Target, a thioredoxin-like fold domain-containing protein from a marine sediment metagenome: MKPNKVSITIISIPDCPPCDKLKIIIDDLLANNKFLKKYVTEVSIKRFSKKHNEFPVFQIYNNETGNLVYEVIGCYGQATVFWKLIKWIMPNGK

Starting minibinder, 92 residues: QEEEEEELDEDLIELYVEILTYMIEILQILRENEDDEDSEPYFKEDKEDLKEMIEFIREYLSPRTILKIIKYLIKKNDSNAIEILKLILELQ

Backbone model:
Amino acid sequence: MKPNKVSITIISIPDCPPCDKLKIIIDDLLANNKFLKKYVTEVSIKRFSKKHNEFPVFQIYNNETGNLVYEVIGCYGQATVFWKLIKWIMPNGK
Amino acid sequence: QEEEEEELDEDLIELYVEILTYMIEILQILRENEDDEDSEPYFKEDKEDLKEMIEFIREYLSPRTILKIIKYLIKKNDSNAIEILKLILELQ
Repeated sequence: MKPNKVSITIISIPDCPPCDKLKIIIDDLLANNKFLKKYVTEVSIKRFSKKHNEFPVFQIYNNETGNLVYEVIGCYGQATVFWKLIKWIMPNGK
Repeated sequence: QEEEEEELDEDLIELYVEILTYMIEILQILRENEDDEDSEPYFKEDKEDLKEMIEFIREYLSPRTILKIIKYLIKKNDSNAIEILKLILELQ
């Protein structure tokens, strides 16, 4: 069993409290969890995309494939963010 | 290779404890709002996450892994140790 390395992208806009909250949640998780810190290799904040009309947009990419594996709109609680990261880091045979 | 497998094993024990801790928190929230029908749509994602966490953790809770979790909880003097052990027993 070998975990996947992943990258996080937050698509954000100015003056967006839920965008700020999501960034804080991700920073706290990576500061306090050695496993996540090892396997989440990049956190990028990208500004406004015409493709998206609600924010924040939370994205997880698989580093090996470069594929977007998870995307959700909104700021969820810390437990949800934690679990989605684990789900896509841990091998599942698929 | 041997060093890499041992390091991953230690990281996984911390991860399992963290998953179990979040499961306890989710269970507490769900129990506190059990009778509040107006709040039920807000917890749909929490319930689905809990289901996924249960399926995940059950796959990895062997007797050997449980022993390692116990050793870790003692070493850290984890305040949630009793609740985590109760949850492990319920998952068996």

The site is largely helical. Binder helix 1 lays L12, L15, I19 and Y22 along a hydrophobic surface that includes target F35, F82, I86 and M90. Helix 3 surrounds target W83 with D49, E52, M53 and F56. All structures and outcomes described here are computed, and none comes from an experiment. Each candidate carries substitutions in the binder and is compared with the best design so far.

The first candidate, Y42E+E45Q, has higher predicted affinity. On helix 3, E45 only grazes target Y76, whereas Q45 rests against both Y76 and T80. A neutral amide may settle there more easily than a carboxylate, which is costly to strip of water. Position 42 makes no lasting contact with either side chain, though it may still contribute. Both substitutions are carried forward.

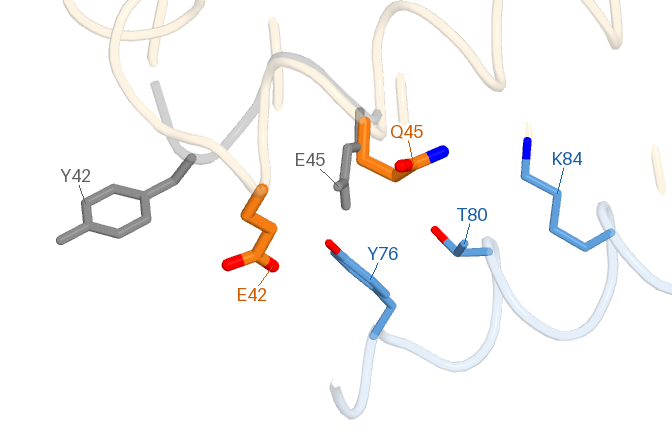
E45Q and Y42E near target Y76, T80 and K84, with old side chains in gray, new ones in orange and target residues in blue. Here and below, any dashes link polar atoms that lie close in one sampled model; the text follows the consensus of the predictions, so the two can differ.

L15P+Q45M is predicted to weaken binding. Binder L15 reaches target F35, F82 and I86, but proline retains only F35 and, lacking a backbone amide hydrogen, probably distorts helix 1. M45 trades target Y76 and T80 for A79. The binder repositions, and its E18 loses a hydrogen bond to target N33.

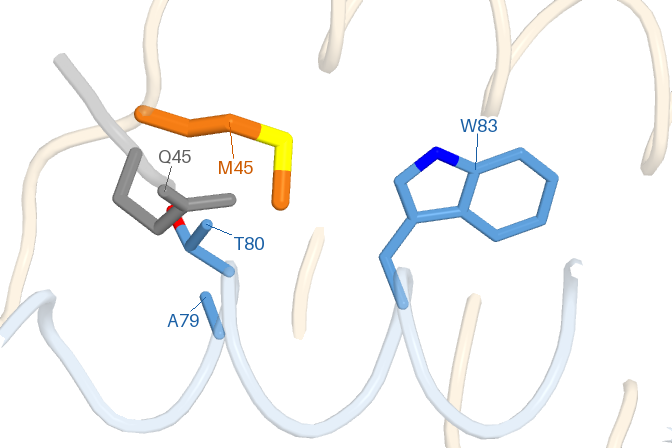
Q45M with target A79, T80 and W83, the old binder superimposed on the new pose.

With E7L+E14R+E18Q+Q45W, predicted affinity is lower. L7 finds new hydrophobic contacts with target P3, F35, Y39 and M90, while R14 and Q18 behave much like their predecessors. Bulky W45, however, only skims target Y76 and T80, and the binder moves, breaking the hydrogen bond from its Y22 to target Q78. Added contact at one end need not repay disruption at the other.

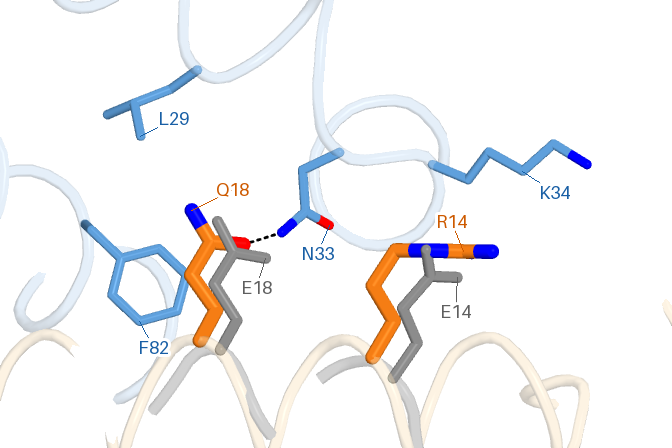
E18Q and E14R beside target L29, N33, K34 and F82.

Y22F+Q45R is expected to hurt. F22 stays against target A79 and F82 but lacks the hydroxyl that bonds to Q78. R45 keeps target Y76 and lets go of T80. Either loss could account for the result.

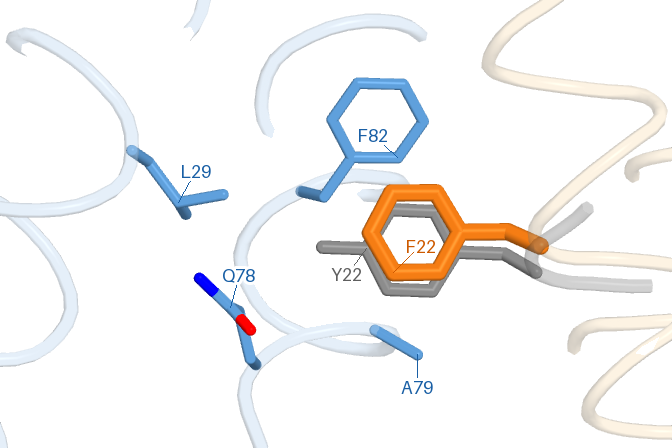
Y22F with target L29, Q78, A79 and F82.

Predicted affinity is far lower for L15F+E18Q+Q45N+E59K. No reliable complex emerges, so the new contacts are unknown. A rigid phenyl ring may fit poorly where L15 nestles among target F35, F82 and I86, but the candidate also alters Q45 and the residues that hydrogen-bond to target N33 and N92.

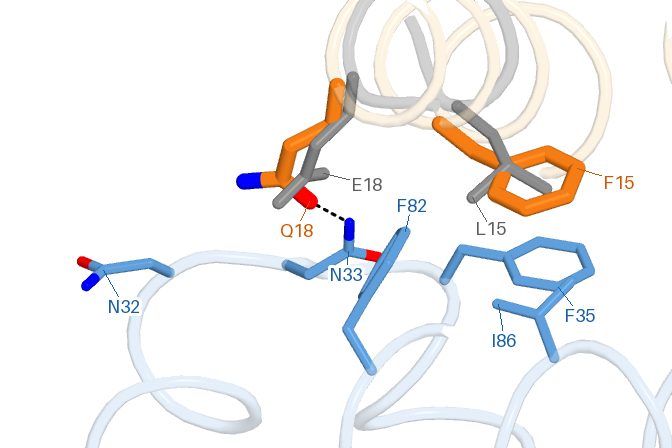
L15F and E18Q near target N32, N33, F35, F82 and I86.

L15M+Y22E is predicted to strengthen binding. M15 keeps target F35 and I86 and exchanges F82 for M90, plausibly because its flexible, unbranched chain adapts to that surface. E22 still lies against target A79 and F82 but loses the Q78 hydrogen bond, so that bond is not indispensable. Elsewhere, binder D11 now meets target F35 and K38 and hydrogen-bonds to Y39, which may offset the lost contacts of binder E18 with target N33 and of Q45 with Y76. This becomes the best design so far.

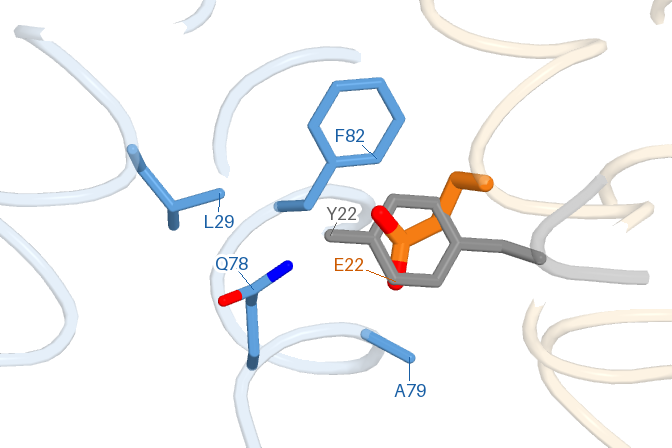
Y22E with target L29, Q78, A79 and F82.

M15F+E22W+I26Y+E52M is expected to hurt considerably. F15 turns from target I86 and M90 toward K38 and Y39, and binder D11 loses its hold on F35 and K38 as the binder resettles. W22 adds target L29 and Q78, and Y26 keeps A79. M52 still touches target W83 but gives up the glutamate's hydrogen bond to it and salt bridge to K87. The larger rings apparently fail to compensate.

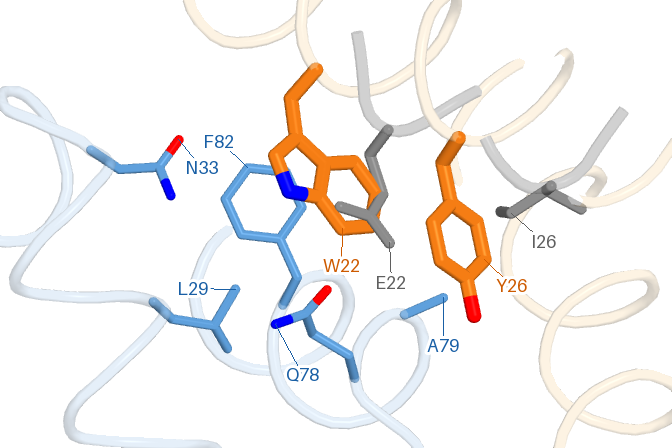
E22W and I26Y among target L29, N33, Q78, A79 and F82.

For V17A+K76E, predicted affinity is much lower. Neither V17 on helix 1 nor K76 on helix 4 holds the target beforehand, and the candidate cannot be placed with confidence. Contacts do not explain this, although an effect on the binder's own fold is possible.

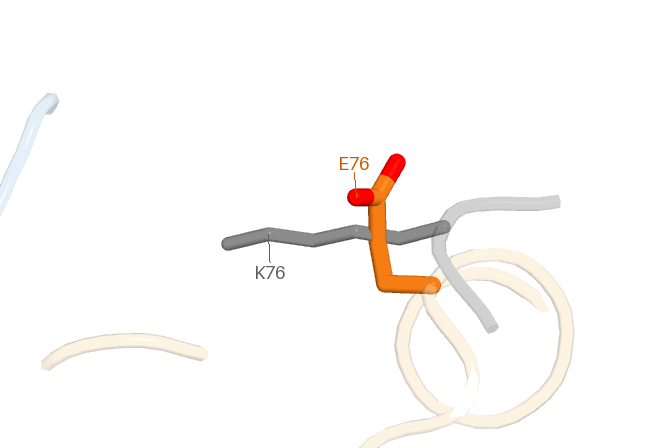
K76E, with the candidate superimposed on the earlier pose and no target residue near enough to draw.

M15F+I19D+E52M+E59D is predicted to weaken binding greatly, and its placement is uncertain. Binder I19 sits against target F82, W83 and I86, where an aspartate would bury a charge among nonpolar groups. That is a likely penalty, but the candidate also repeats the ring at 15 and the loss of the carboxylate at 52.

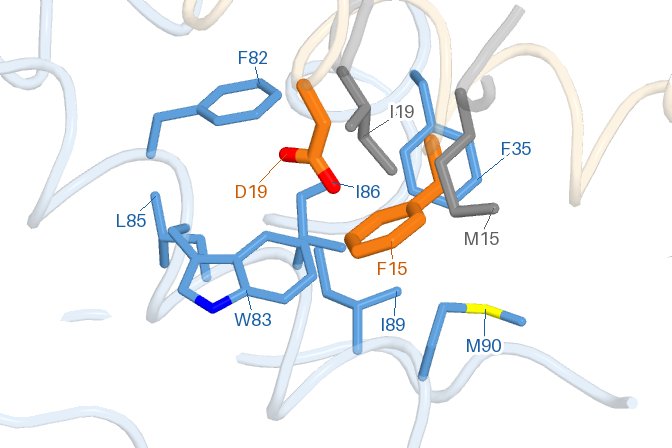
M15F and I19D superimposed on the earlier pose, with target F35, F82, W83, L85, I86, I89 and M90.

L8I+E14Q+E18D+Q45P gives far lower predicted affinity. I8, Q14 and P45 lose their contacts with target P3, K34 and T80, respectively. In the best design so far, E18 touches target N33, F35 and F82 and hydrogen-bonds to the backbone of K34 and F35; the shorter D18 keeps only F82 here. Even conservative substitutions may, in combination, loosen an interface.

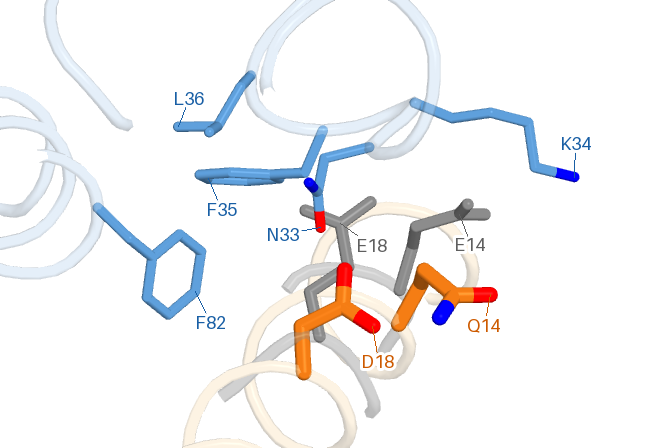
E18D and E14Q beside target N33, K34, F35, L36 and F82.

K51E+I54K+K76E+L89F is expected to help. None of these positions, on helices 3, 4 and 5, engages the target before or after. Binder F56 gains target M1 and binder M15 loses target I86, which hardly explains the gain; altered internal packing or overall charge might. K76E is evidently tolerable in this company, which casts suspicion on V17A in the earlier pairing. All four substitutions are kept.

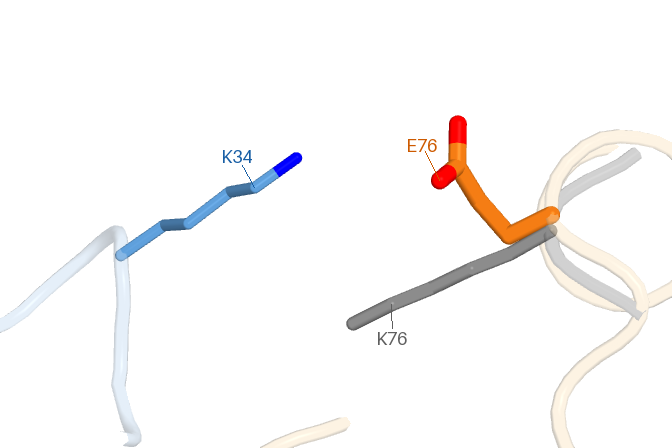
K76E shown with target K34.

E22R+Y60D is predicted to weaken binding substantially. By now E22 hydrogen-bonds to target Q78 and touches F82, and R22 does the same. D60, however, loses the tyrosine's contact with target M1, and binder E18 loses its bonds to the backbone of target K34 and F35. A substitution's local contacts can survive while others deteriorate.

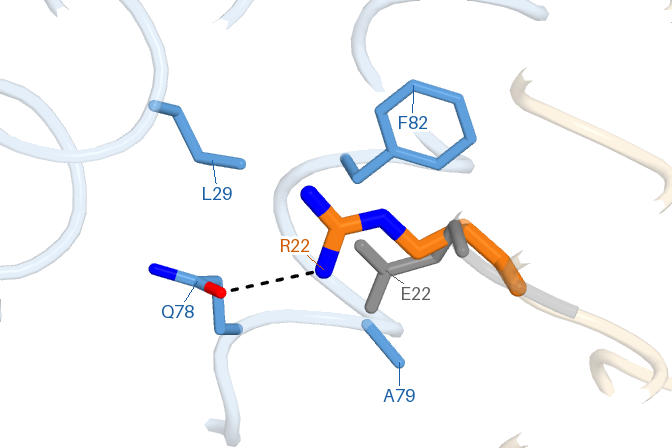
E22R with target L29, Q78, A79 and F82.

Predicted affinity falls sharply with D11P+E14D+M15F+E52G, and no dependable pose results. Proline removes D11's salt bridge to target K38 and hydrogen bond to Y39, while glycine removes the side chain that holds target W83 and K87. Both also tend to destabilize helices, so there are likely causes besides D14 and F15.

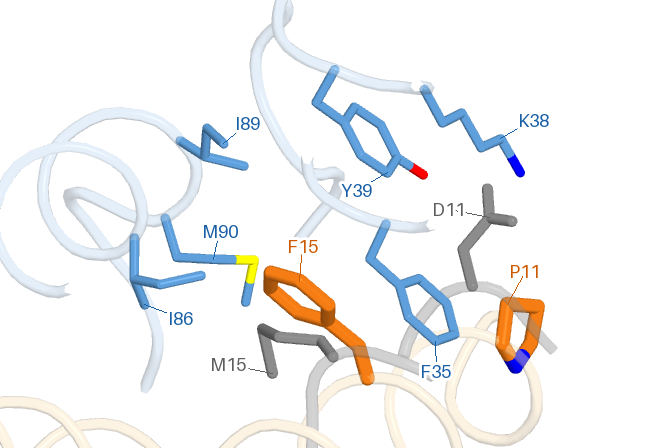
M15F and D11P near target F35, K38, Y39, I86, I89 and M90.

E7S+F56I is expected to hurt a great deal. S7 cannot replace the glutamate's salt bridge to target K38. I56 stays on target W83 but exchanges M1 for M90, and binder L8 and L12 lose target P3 and M90. The charge at 7, the broad ring at 56, or both may steady this end of the interface.

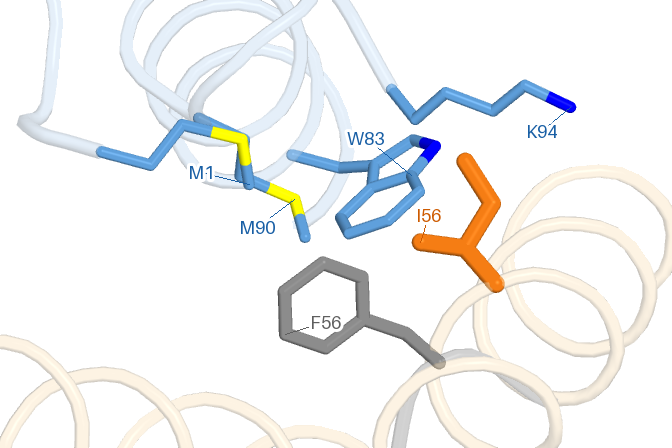
F56I with target M1, W83, M90 and K94.

The candidate E52L+E59S has much lower predicted affinity. L52 maintains contact with target W83 but can neither accept its hydrogen bond nor pair with K87. Since E59 only brushes target K94, and S59 contacts nothing, this is the clearest suggestion that position 52 needs its carboxylate.

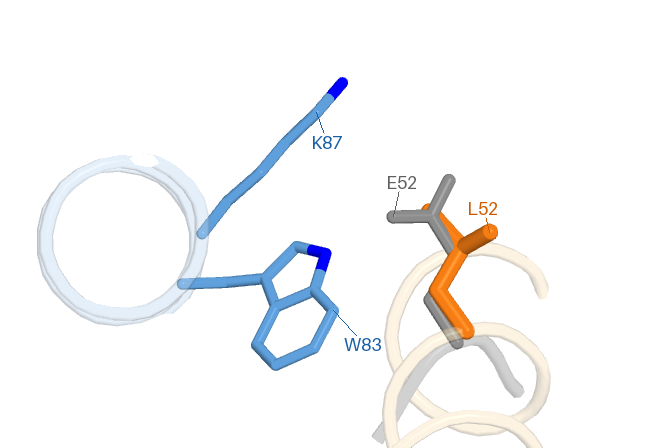
E52L beside target W83 and K87.

D11Y+Q45Y+D49Y+M53V is predicted to weaken binding severely, leaving no trustworthy model of the complex. It removes the aspartate that pairs with target K38 and the one that hydrogen-bonds to T80, and shortens the methionine against W83. The tyrosines may simply be too large for places that compact polar residues fill.

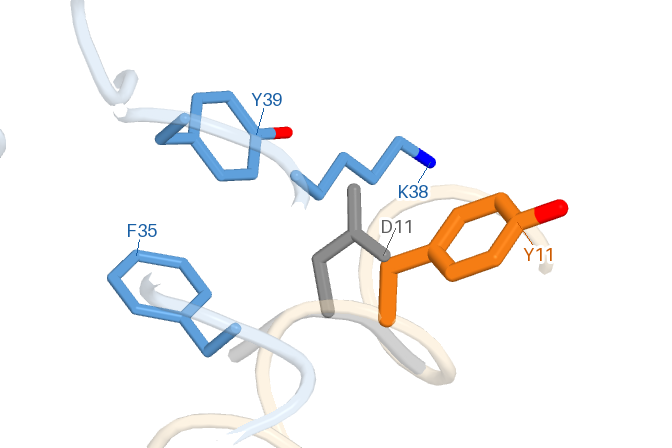
D11Y superimposed on the earlier pose, with target F35, K38 and Y39.

With E18L+M53I, predicted affinity is far lower. L18 touches only target F35, and its nonpolar side chain cannot replace the glutamate's bonds to the backbone of K34 and F35. I53 still meets target W83, but the binder changes position and its L8, D11 and E14 lose contacts. The lost polar anchor at 18 is the more visible cause.

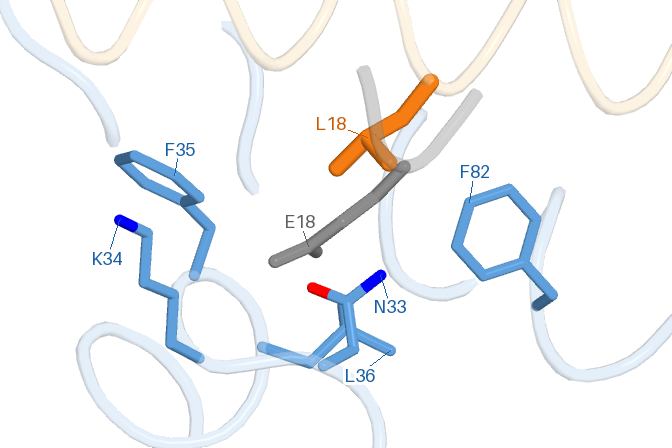
E18L among target N33, K34, F35, L36 and F82.

E22I+Y60L is expected to hurt markedly. I22 keeps target F82 without the hydrogen bond to Q78, and L60 keeps target M1. Farther away, binder D11 loses contact with target K38 and its hydrogen bond to Y39. Since an earlier gain came despite losing the Q78 bond, the disturbance at D11 may matter more.

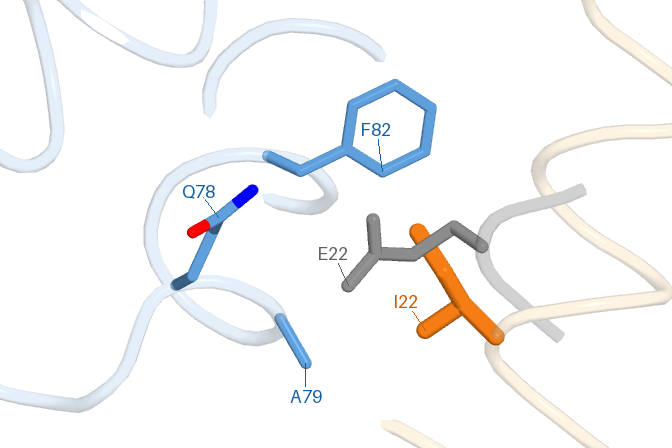
E22I with target Q78, A79 and F82.

E18D+E59K also has far lower predicted affinity. This time D18 preserves the bonds to the backbone of target K34 and F35, though it loses other contact with F35. K59 gives up a faint contact with target K94 and may be repelled by it. Binder E14 replaces E7 in pairing with target K38, and binder I19 loses target I86. These modest changes only partly explain so large a drop.

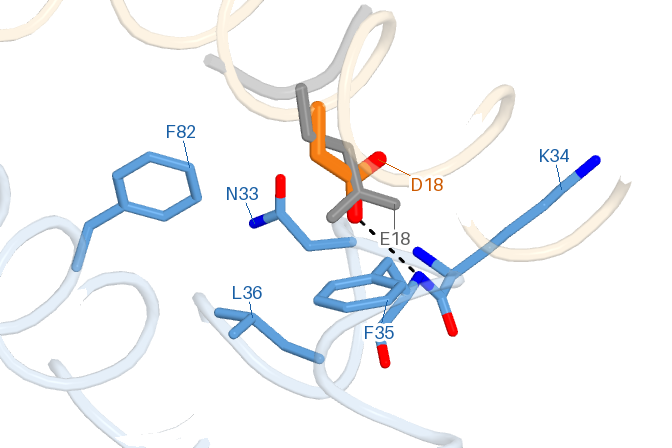
E18D beside target N33, K34, F35, L36 and F82.

The best design overall combines L15M+Y22E+Y42E+E45Q+K51E+I54K+K76E+L89F. Its interface is modelled with confidence, and its predicted affinity is far higher than that of the starting design.

Final sequence: QEEEEEELDEDLIEMYVEILTEMIEILQILRENEDDEDSEPEFKQDKEDLEEMKEFIREYLSPRTILKIIKYLIKENDSNAIEILKLIFELQ

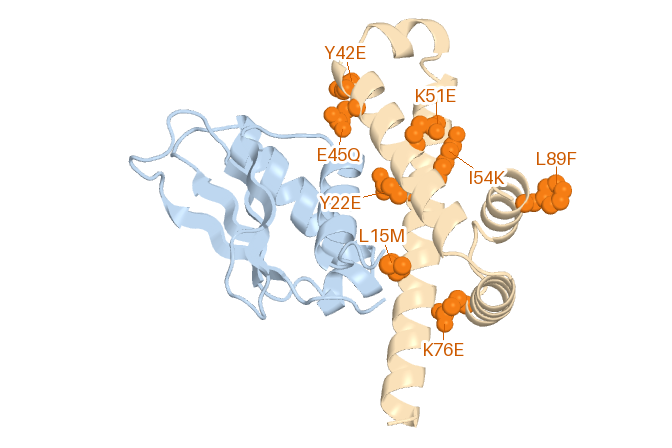
The whole final complex, with the target in pale blue, the binder in pale orange and side chains that differ from the start as orange spheres.

For this target, the predictions favor a hydrophobic center bordered by well-placed polar groups, although no substitution is tested alone. On binder helix 1, they favor flexible M15 against target F35 and M90, and aliphatic I19 against F82, W83 and I86. Around these sit acidic side chains: E7 and D11 for target K38, D11 also for Y39, full-length E18 for the backbone of K34 and F35, and E22 and E25 for Q78.

On helix 3, they favor enclosing target W83 with nonpolar M53 and F56 and acidic D49 and E52, the last also pairing with target K87. Neutral Q45 suits target T80, and aromatic F56 and Y60 cover target M1.

The predictions disfavor candidates with phenylalanine at 15, a buried charge at 19, proline or glycine in the contacting helices, or bulky rings at 11, 45 and 49. Above all, they favor keeping the glutamates at 18 and 52, since every candidate that replaces either has lower predicted affinity.